Refining a nanobody against a Bacteroidota KR domain

The surface covered by this nanobody is a patchwork of loops and helices, partly charged and partly nonpolar, on a KR domain-containing protein from Bacteroidota. All complexes here are modeled, and all binding outcomes are predicted rather than measured.

Target sequence: MILSKKEQQRLKQAYGDWALITGASSGIGLALSELIASCNINVILCSRSEDKLHTQASRLKKTYAIDVKVIALDLSEAESIDLLIQQTQGLTISLFVASAGFGTSGNFLQSSIHEEVNMLRLNCEAVLRLTHYFMQHMVYRKKGGIILLSSIVAFQGVPYAAHYAATKAYVQSLAEGTQQEIKGMGVDVLAAIPGPVESGFGQRANMQMGTALNPEEVAKSILKAIGKSKSVLPGLLSKVLVNSLRTAPRFLRVKIMETIMKEFTKHQMG

Starting nanobody sequence: QVQLVESGGGLVQVGGSLRLSCVVSGSNFSSDEVGWYRQAPGKRREMVADINYLGVTDYAGSVKGRFTISRDNAKKTSYLQMNNVKPEDTGVYYCRLEDMINYWGQGTQVTVSS

Co-folded model of the target and the binder:
Amino acid sequence: MILSKKEQQRLKQAYGDWALITGASSGIGLALSELIASCNINVILCSRSEDKLHTQASRLKKTYAIDVKVIALDLSEAESIDLLIQQTQGLTISLFVASAGFGTSGNFLQSSIHEEVNMLRLNCEAVLRLTHYFMQHMVYRKKGGIILLSSIVAFQGVPYAAHYAATKAYVQSLAEGTQQEIKGMGVDVLAAIPGPVESGFGQRANMQMGTALNPEEVAKSILKAIGKSKSVLPGLLSKVLVNSLRTAPRFLRVKIMETIMKEFTKHQMG
Amino acid sequence: QVQLVESGGGLVQVGGSLRLSCVVSGSNFSSDEVGWYRQAPGKRREMVADINYLGVTDYAGSVKGRFTISRDNAKKTSYLQMNNVKPEDTGVYYCRLEDMINYWGQGTQVTVSS
Repeated sequence: MILSKKEQQRLKQAYGDWALITGASSGIGLALSELIASCNINVILCSRSEDKLHTQASRLKKTYAIDVKVIALDLSEAESIDLLIQQTQGLTISLFVASAGFGTSGNFLQSSIHEEVNMLRLNCEAVLRLTHYFMQHMVYRKKGGIILLSSIVAFQGVPYAAHYAATKAYVQSLAEGTQQEIKGMGVDVLAAIPGPVESGFGQRANMQMGTALNPEEVAKSILKAIGKSKSVLPGLLSKVLVNSLRTAPRFLRVKIMETIMKEFTKHQMG
Repeated sequence: QVQLVESGGGLVQVGGSLRLSCVVSGSNFSSDEVGWYRQAPGKRREMVADINYLGVTDYAGSVKGRFTISRDNAKKTSYLQMNNVKPEDTGVYYCRLEDMINYWGQGTQVTVSS
């Protein structure tokens, strides 16, 4: 699972020197760190899991001729956001990947407010503050890219994942608005729209529409899209679902999402 | 539907061993991060161990060197091998699956007795 040499060169030229990847120890962020490193772009790996970050850093240094910096911080804490900015000073960061985040599901009335606030801080506040900081520096240099992790749930209310969906709507709207404001200033902003049900929903749809994408396939789609598009929906299933839902009234989209999410969260709500 | 079913909990003597299992259904397990968390009476749920889709592990300091997390993607199962257990390991152990959204099992009780 690698990018073509043409794509690697394009990414290096557009976003070279350093890339900062939050959420780099798992999921899409981990996959993105591998593919970005394969483009001979130096990487800063950020997550709260220091051991996983060092393991990935060792792998990348062994495999690619790049520099790797590990920054272990919990970005749900406001002080950690300031520390991340401080620890990246002196490096020219031309690619910022905001992939740190998590989702809650189940009955909203039974949720832990503490966990919900942590999700808001990680999915929204950290994204806002880091995007604001790095976008200013990239616009000044007229060079850079920002990848924001949205979700297919960002486009309507989602019963049984209502707050998670709200945080992704925040990210989606921020991406769309800032993309337009900085148009022509040499900085690319991409909203990546993976589906939160791709593994579970993809298993059901697999017999008819093909396999759901793994994190490496999602990461490849994202990197192929940055600099070419304002958004990307990795995988055929996500494209069909989101585009179909956008043609429906919002109240119907909410009802459809209720049906899907009720089934996926049934076990944990009982 | 995503379901996580923990098993293997029970009573174990101090210094003993116990192996917990978490069987996952309704997801593509191989692409997900899997973790084990525990909750002692009157305390918040805390991370014990997790393992990403590349098989890289992380442990809480209190269990490092004593517990081992593993995964079997063919069986959609995660294991937590608990060795040299201590009284402070007593609690309800929960399996967590992260597929962008966190999914939790119902938990299995582990009680360490002297």

Numbering is sequential along each chain, not by an antibody scheme. Edits are always in the binder, and each mutant is built from and compared with the incumbent, the best design so far.

The first edit is Asp99 to Phe in CDR3, where the aspartate grazes target Pro196 and Ser199. The takeaway is that predicted binding holds steady, so the starting design remains the incumbent. The ring reaches target Ile28, Val197 and Pro215, but these nonpolar contacts bring no clear gain.

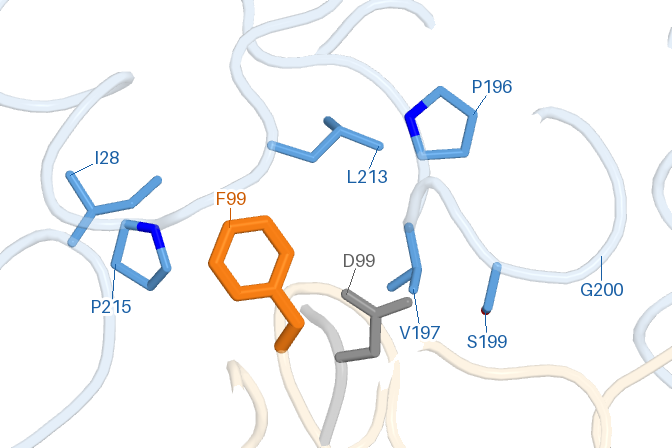
Asp99 to Phe near target Ile28, Val197 and Pro215, with the old side chain gray, the new one orange and target residues blue. Only one of the repeated predictions is pictured each time, with dashes for its possible hydrogen bonds; only those that persist from model to model count as bonds in the text.

Val56 to Ala trims a CDR2 side chain lying against target Lys52 and Thr55. In this mutant, the predicted association is stronger, and it becomes the incumbent. Alanine keeps both neighbors, and binder Asn52 now touches target Lys52 too. The smaller side chain may let the loop settle closer.

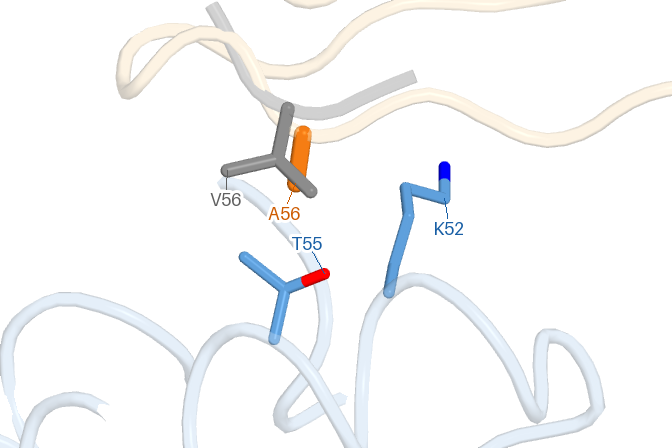
Val56 to Ala beside target Lys52 and Thr55.

The next mutant combines Asn28 to His, Asn52 to Asp and Tyr53 to Leu. Asn28, in CDR1, hydrogen-bonds to target Glu198. In CDR2, Asn52 bonds to the backbone of target Ser25, while Tyr53 rests against target Gly27, Leu30 and Pro215 and bonds to the backbone of Ala31. As far as predicted binding goes, the combination is highly detrimental, and it is dropped. The model cannot place this binder reliably, and no single edit can be blamed.

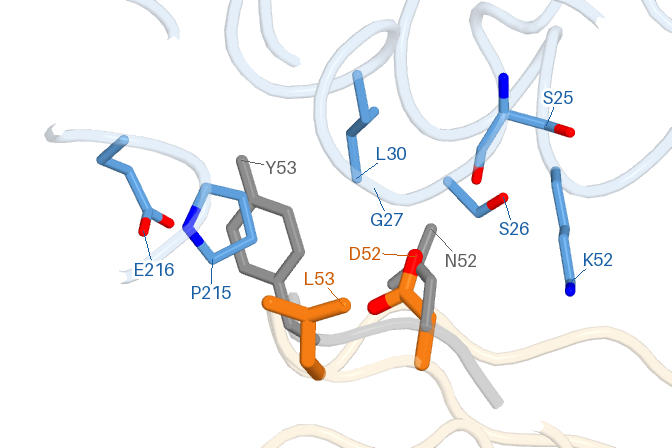
Tyr53 to Leu and Asn52 to Asp near target Ser25, Gly27, Leu30 and Pro215.

Tyr53 to Asp changes only the tyrosine that lies across target Gly27, Leu30 and Pro215. This edit may render the binder far less potent at binding, the model suggests, so tyrosine stays. No trustworthy complex emerges. A short, charged side chain probably can neither cover this nonpolar patch nor reach the backbone of target Ala31.

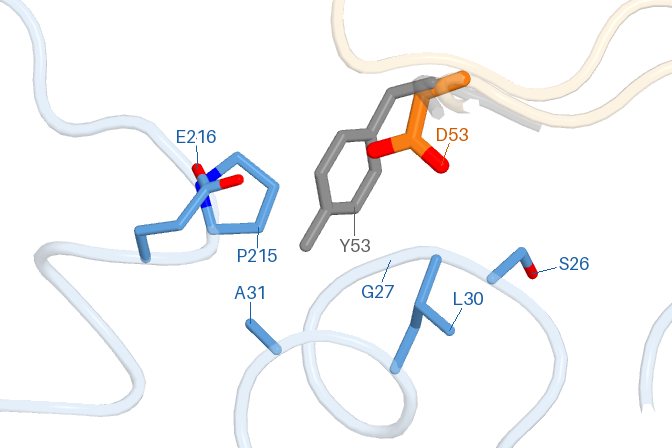
Tyr53 to Asp near target Gly27, Leu30, Ala31 and Pro215.

Asn28 to Ile, Asp58 to Glu and Asn102 to Arg come together. Asn28 bonds to target Glu198, Asp58 in CDR2 bonds to target Ser49, and Asn102 in CDR3 pairs backbone to backbone with target Gly103. The trio yields a binder predicted to grip more firmly, and all three are carried forward. Ile28 lies against target Gln203. Glu58 hydrogen-bonds to the backbone of target Asp51 and Lys52, though still near the negative charge of Asp51. Arg102 keeps the backbone pairing, touches target Phe102 and forms a salt bridge with target Glu115, despite the like charge of target Arg48 nearby. Longer reach at 58 and 102 may help, but the credit cannot be divided.

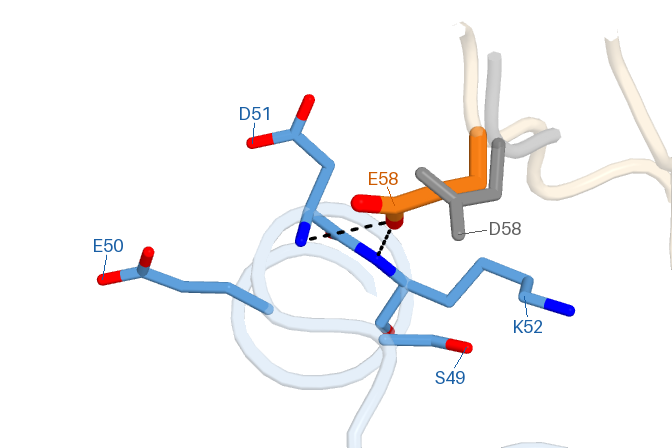
Asp58 to Glu beside target Ser49, Glu50, Asp51 and Lys52.

Asp50 to Glu lengthens a CDR2 side chain that forms a salt bridge with target Lys52. In the model, this makes the binder stickier toward the target, and the mutant takes over as incumbent. The glutamate pairs with target Arg48 as well as Lys52. Its extra methylene probably lets one carboxylate serve both positive groups.

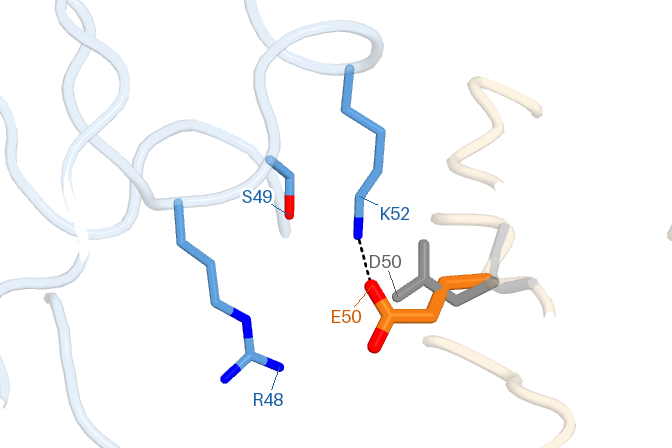
Asp50 to Glu near target Arg48 and Lys52.

Gly26 to His, Glu50 to Trp and Ile101 to Leu are tried jointly. Gly26 in CDR1 brushes target Gly200, Glu50 bridges target Arg48 and Lys52, and Ile101 in CDR3 contacts target Gly103 and Tyr164. Here predicted binding deteriorates sharply, and the incumbent stands. The mutant's placement is uncertain. Replacing the bridging carboxylate with a bulky neutral ring is a plausible cause, though it is not tested alone.

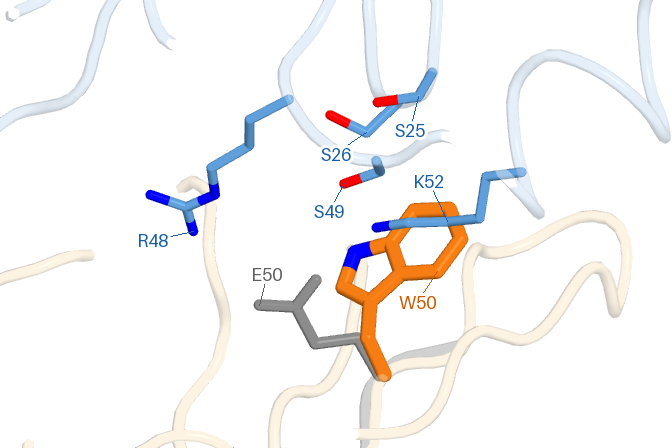
Glu50 to Trp near target Arg48 and Lys52, with the mutant laid onto the earlier design's pose.

Asp32 to Tyr replaces a CDR1 residue that hydrogen-bonds to target Gln203. In this mutant, the computed association is about as strong as the incumbent's, and the edit is not kept. Tyrosine lies along target Glu198 and Ser199 and bonds to the Glu198 backbone, apparently trading one interaction for another of similar worth.

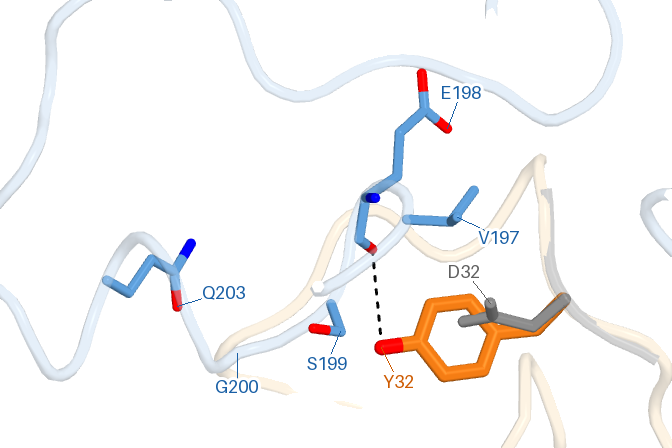
Asp32 to Tyr near target Glu198, Ser199 and Gln203.

Ile101 to Leu now appears alone, at the position touching target Gly103 and Tyr164. For predicted binding the edit is neutral, and isoleucine stays. Leucine keeps the same neighbors, while elsewhere CDR1 gains contact with target Glu198 and binder Trp104 loses a hydrogen bond to target Gln268. Either isomer seems to fit, which points to the edits at 26 or 50 as the trouble in the earlier combination.

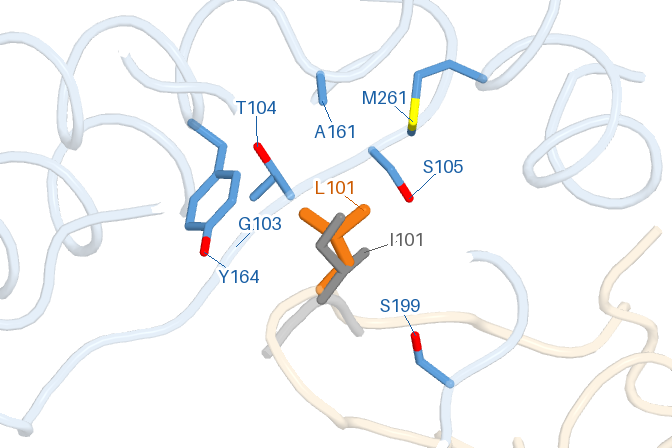
Ile101 to Leu near target Gly103 and Tyr164.

Glu33 to Asp, Glu50 to Asp and Glu58 to Asp shorten three acids. Glu33 in CDR1 pairs with target Lys52, Glu50 with target Arg48 and Lys52, and Glu58 with the target backbone from Glu50 to Lys52. Together they may leave the binder far less potent, by prediction, and are discarded. Asp33 gives up its salt bridge for target Ser26 and the Gly27 backbone, Asp50 loses target Arg48, and Asp58 exchanges its backbone bonds for one to target Ser49. The charges are unchanged, so reach is the likely issue.

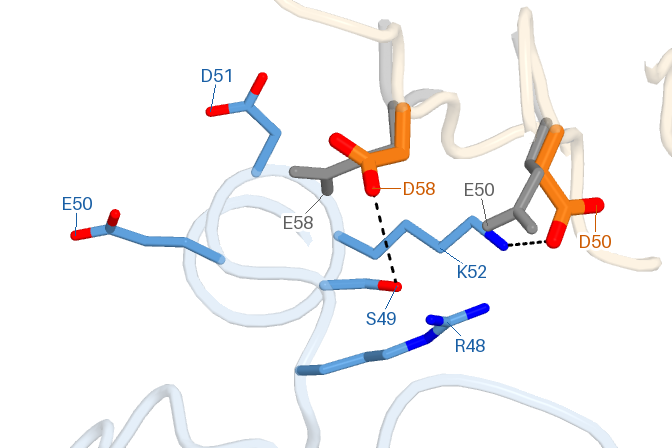
Glu58 to Asp and Glu50 to Asp near target Arg48, Ser49, Asp51 and Lys52.

Another mutant carries Ser27 to Ile, Asn52 to Thr and Arg102 to Val. Ser27 in CDR1 skims target Gln203, Asn52 bonds to the target Ser25 backbone amid Ser26, Leu30 and Lys52, and Arg102 pairs with target Glu115. The result is a binder expected to grip far less firmly, and it is set aside. The model finds no convincing arrangement. Valine cannot form the salt bridge, and threonine may fall short of target Ser25, but their effects are not separated.

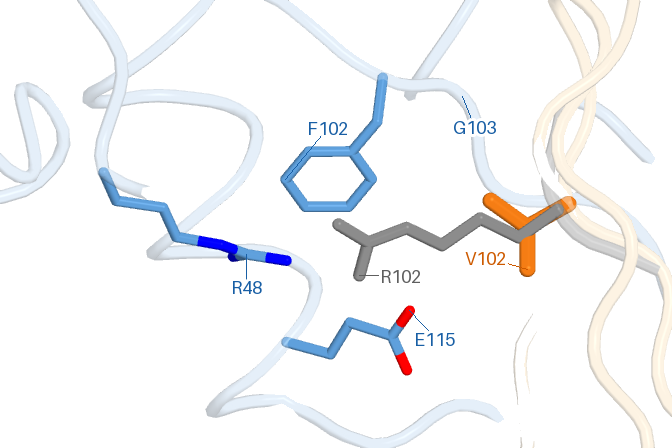
Arg102 to Val near target Phe102, Gly103 and Glu115, with the mutant laid onto the earlier design's pose.

Tyr103 to Trp enlarges a CDR3 residue that hydrogen-bonds to the backbone of target Gly200. The modeled binder is about as sticky as before, so the incumbent remains. Tryptophan meets target Phe264, Thr265 and Gln268, but the bond to Gly200 disappears, as does the one from binder Trp104 to target Gln268. Gains and losses seem to cancel.

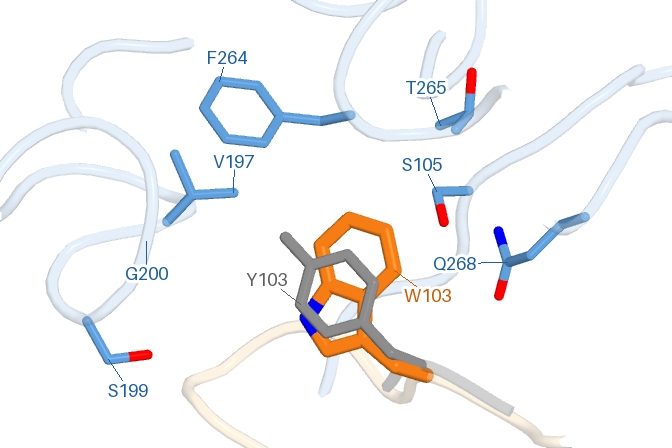
Tyr103 to Trp near target Gly200, Phe264, Thr265 and Gln268.

Glu58 to Pro alters the residue that bonds to the backbone of target Glu50, Asp51 and Lys52. The takeaway is that predicted binding deteriorates greatly, and glutamate is retained. The binder has no dependable position in the model. Proline lacks the carboxylate and may also distort the binder's strand, so either effect could be responsible.

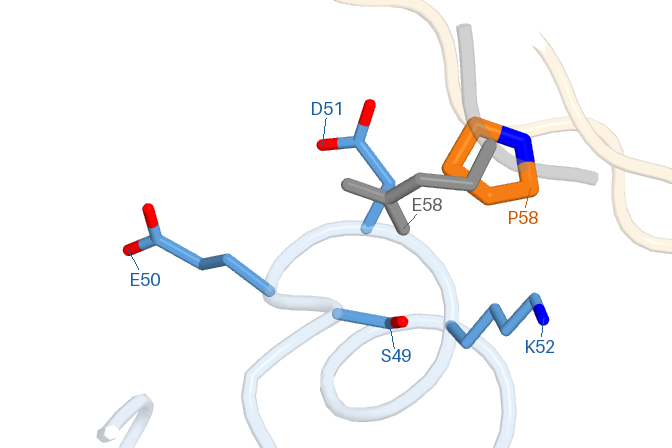
Glu58 to Pro beside target Ser49, Glu50, Asp51 and Lys52.

Ser31 to His changes a CDR1 residue touching target Pro215. In this mutant, predicted binding is about as strong as in the incumbent, which stays. Histidine keeps that contact and adds target Asn214, suggesting spare room but little to gain from filling it.

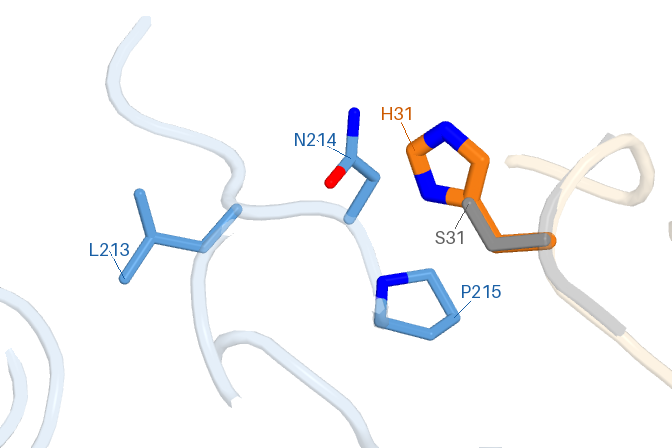
Ser31 to His near target Asn214 and Pro215.

Glu33 to Asn, Tyr53 to Asn and Ala56 to Thr are made together. Glu33 pairs with target Lys52, Tyr53 covers target Gly27, Leu30 and Pro215, and Ala56 adjoins target Lys52 and Thr55. For predicted binding the set is severely detrimental, and it is not adopted. No reliable complex is obtained. Losing the ring could be enough, as the Asp53 mutant suggests, though the lost charge and added bulk may contribute.

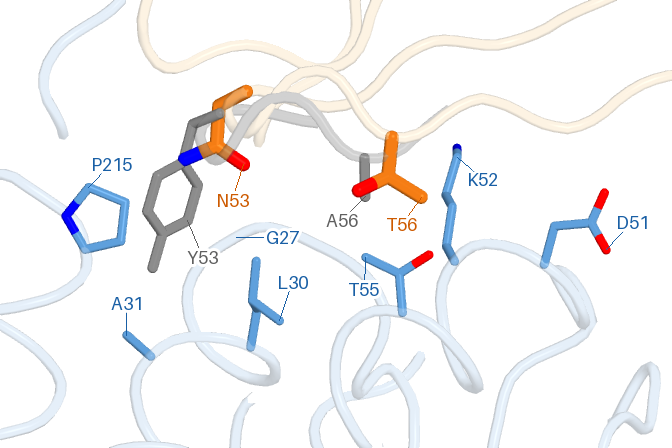
Tyr53 to Asn and Ala56 to Thr near target Leu30, Lys52, Thr55 and Pro215.

The best design overall carries Asn28 to Ile, Asp50 to Glu, Val56 to Ala, Asp58 to Glu and Asn102 to Arg. It is predicted to bind far better than the starting nanobody, and its interface is modeled with confidence.

Final sequence: QVQLVESGGGLVQVGGSLRLSCVVSGSIFSSDEVGWYRQAPGKRREMVAEINYLGATEYAGSVKGRFTISRDNAKKTSYLQMNNVKPEDTGVYYCRLEDMIRYWGQGTQVTVSS

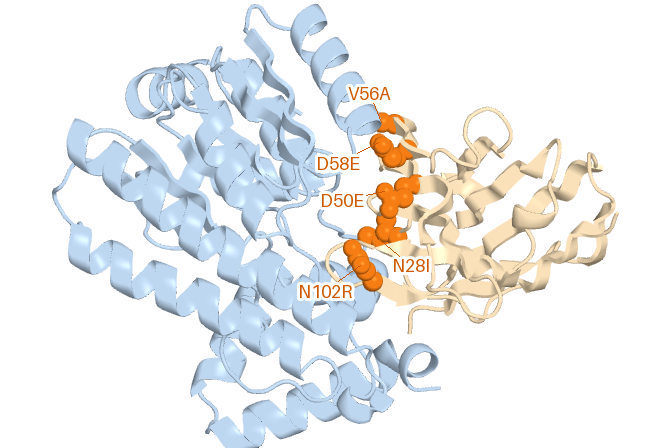
The final complex, with the target pale blue, the binder pale orange and side chains that differ from the start as orange spheres.

The predictions favor long acidic side chains around the target loop from Arg48 to Lys52: glutamate at binder position 50 to reach both positive residues and, on less direct evidence, at 33 and 58. They favor tyrosine at 53 over target Gly27, Leu30 and Pro215, and a small residue at 56. Asn52 is worth keeping, although it is never changed alone. In CDR3, binder Met100 and Arg102 pair with the backbone of target Gly103, and the arginine also reaches target Glu115, though its individual worth, like that of binder Ile28, is unresolved. Binder positions 31, 32, 99, 101 and 103 accept the substitutions tried without predicted gain. The changes to avoid are shortening the three glutamates together, putting proline at 58 and replacing the ring at 53 with a small polar group.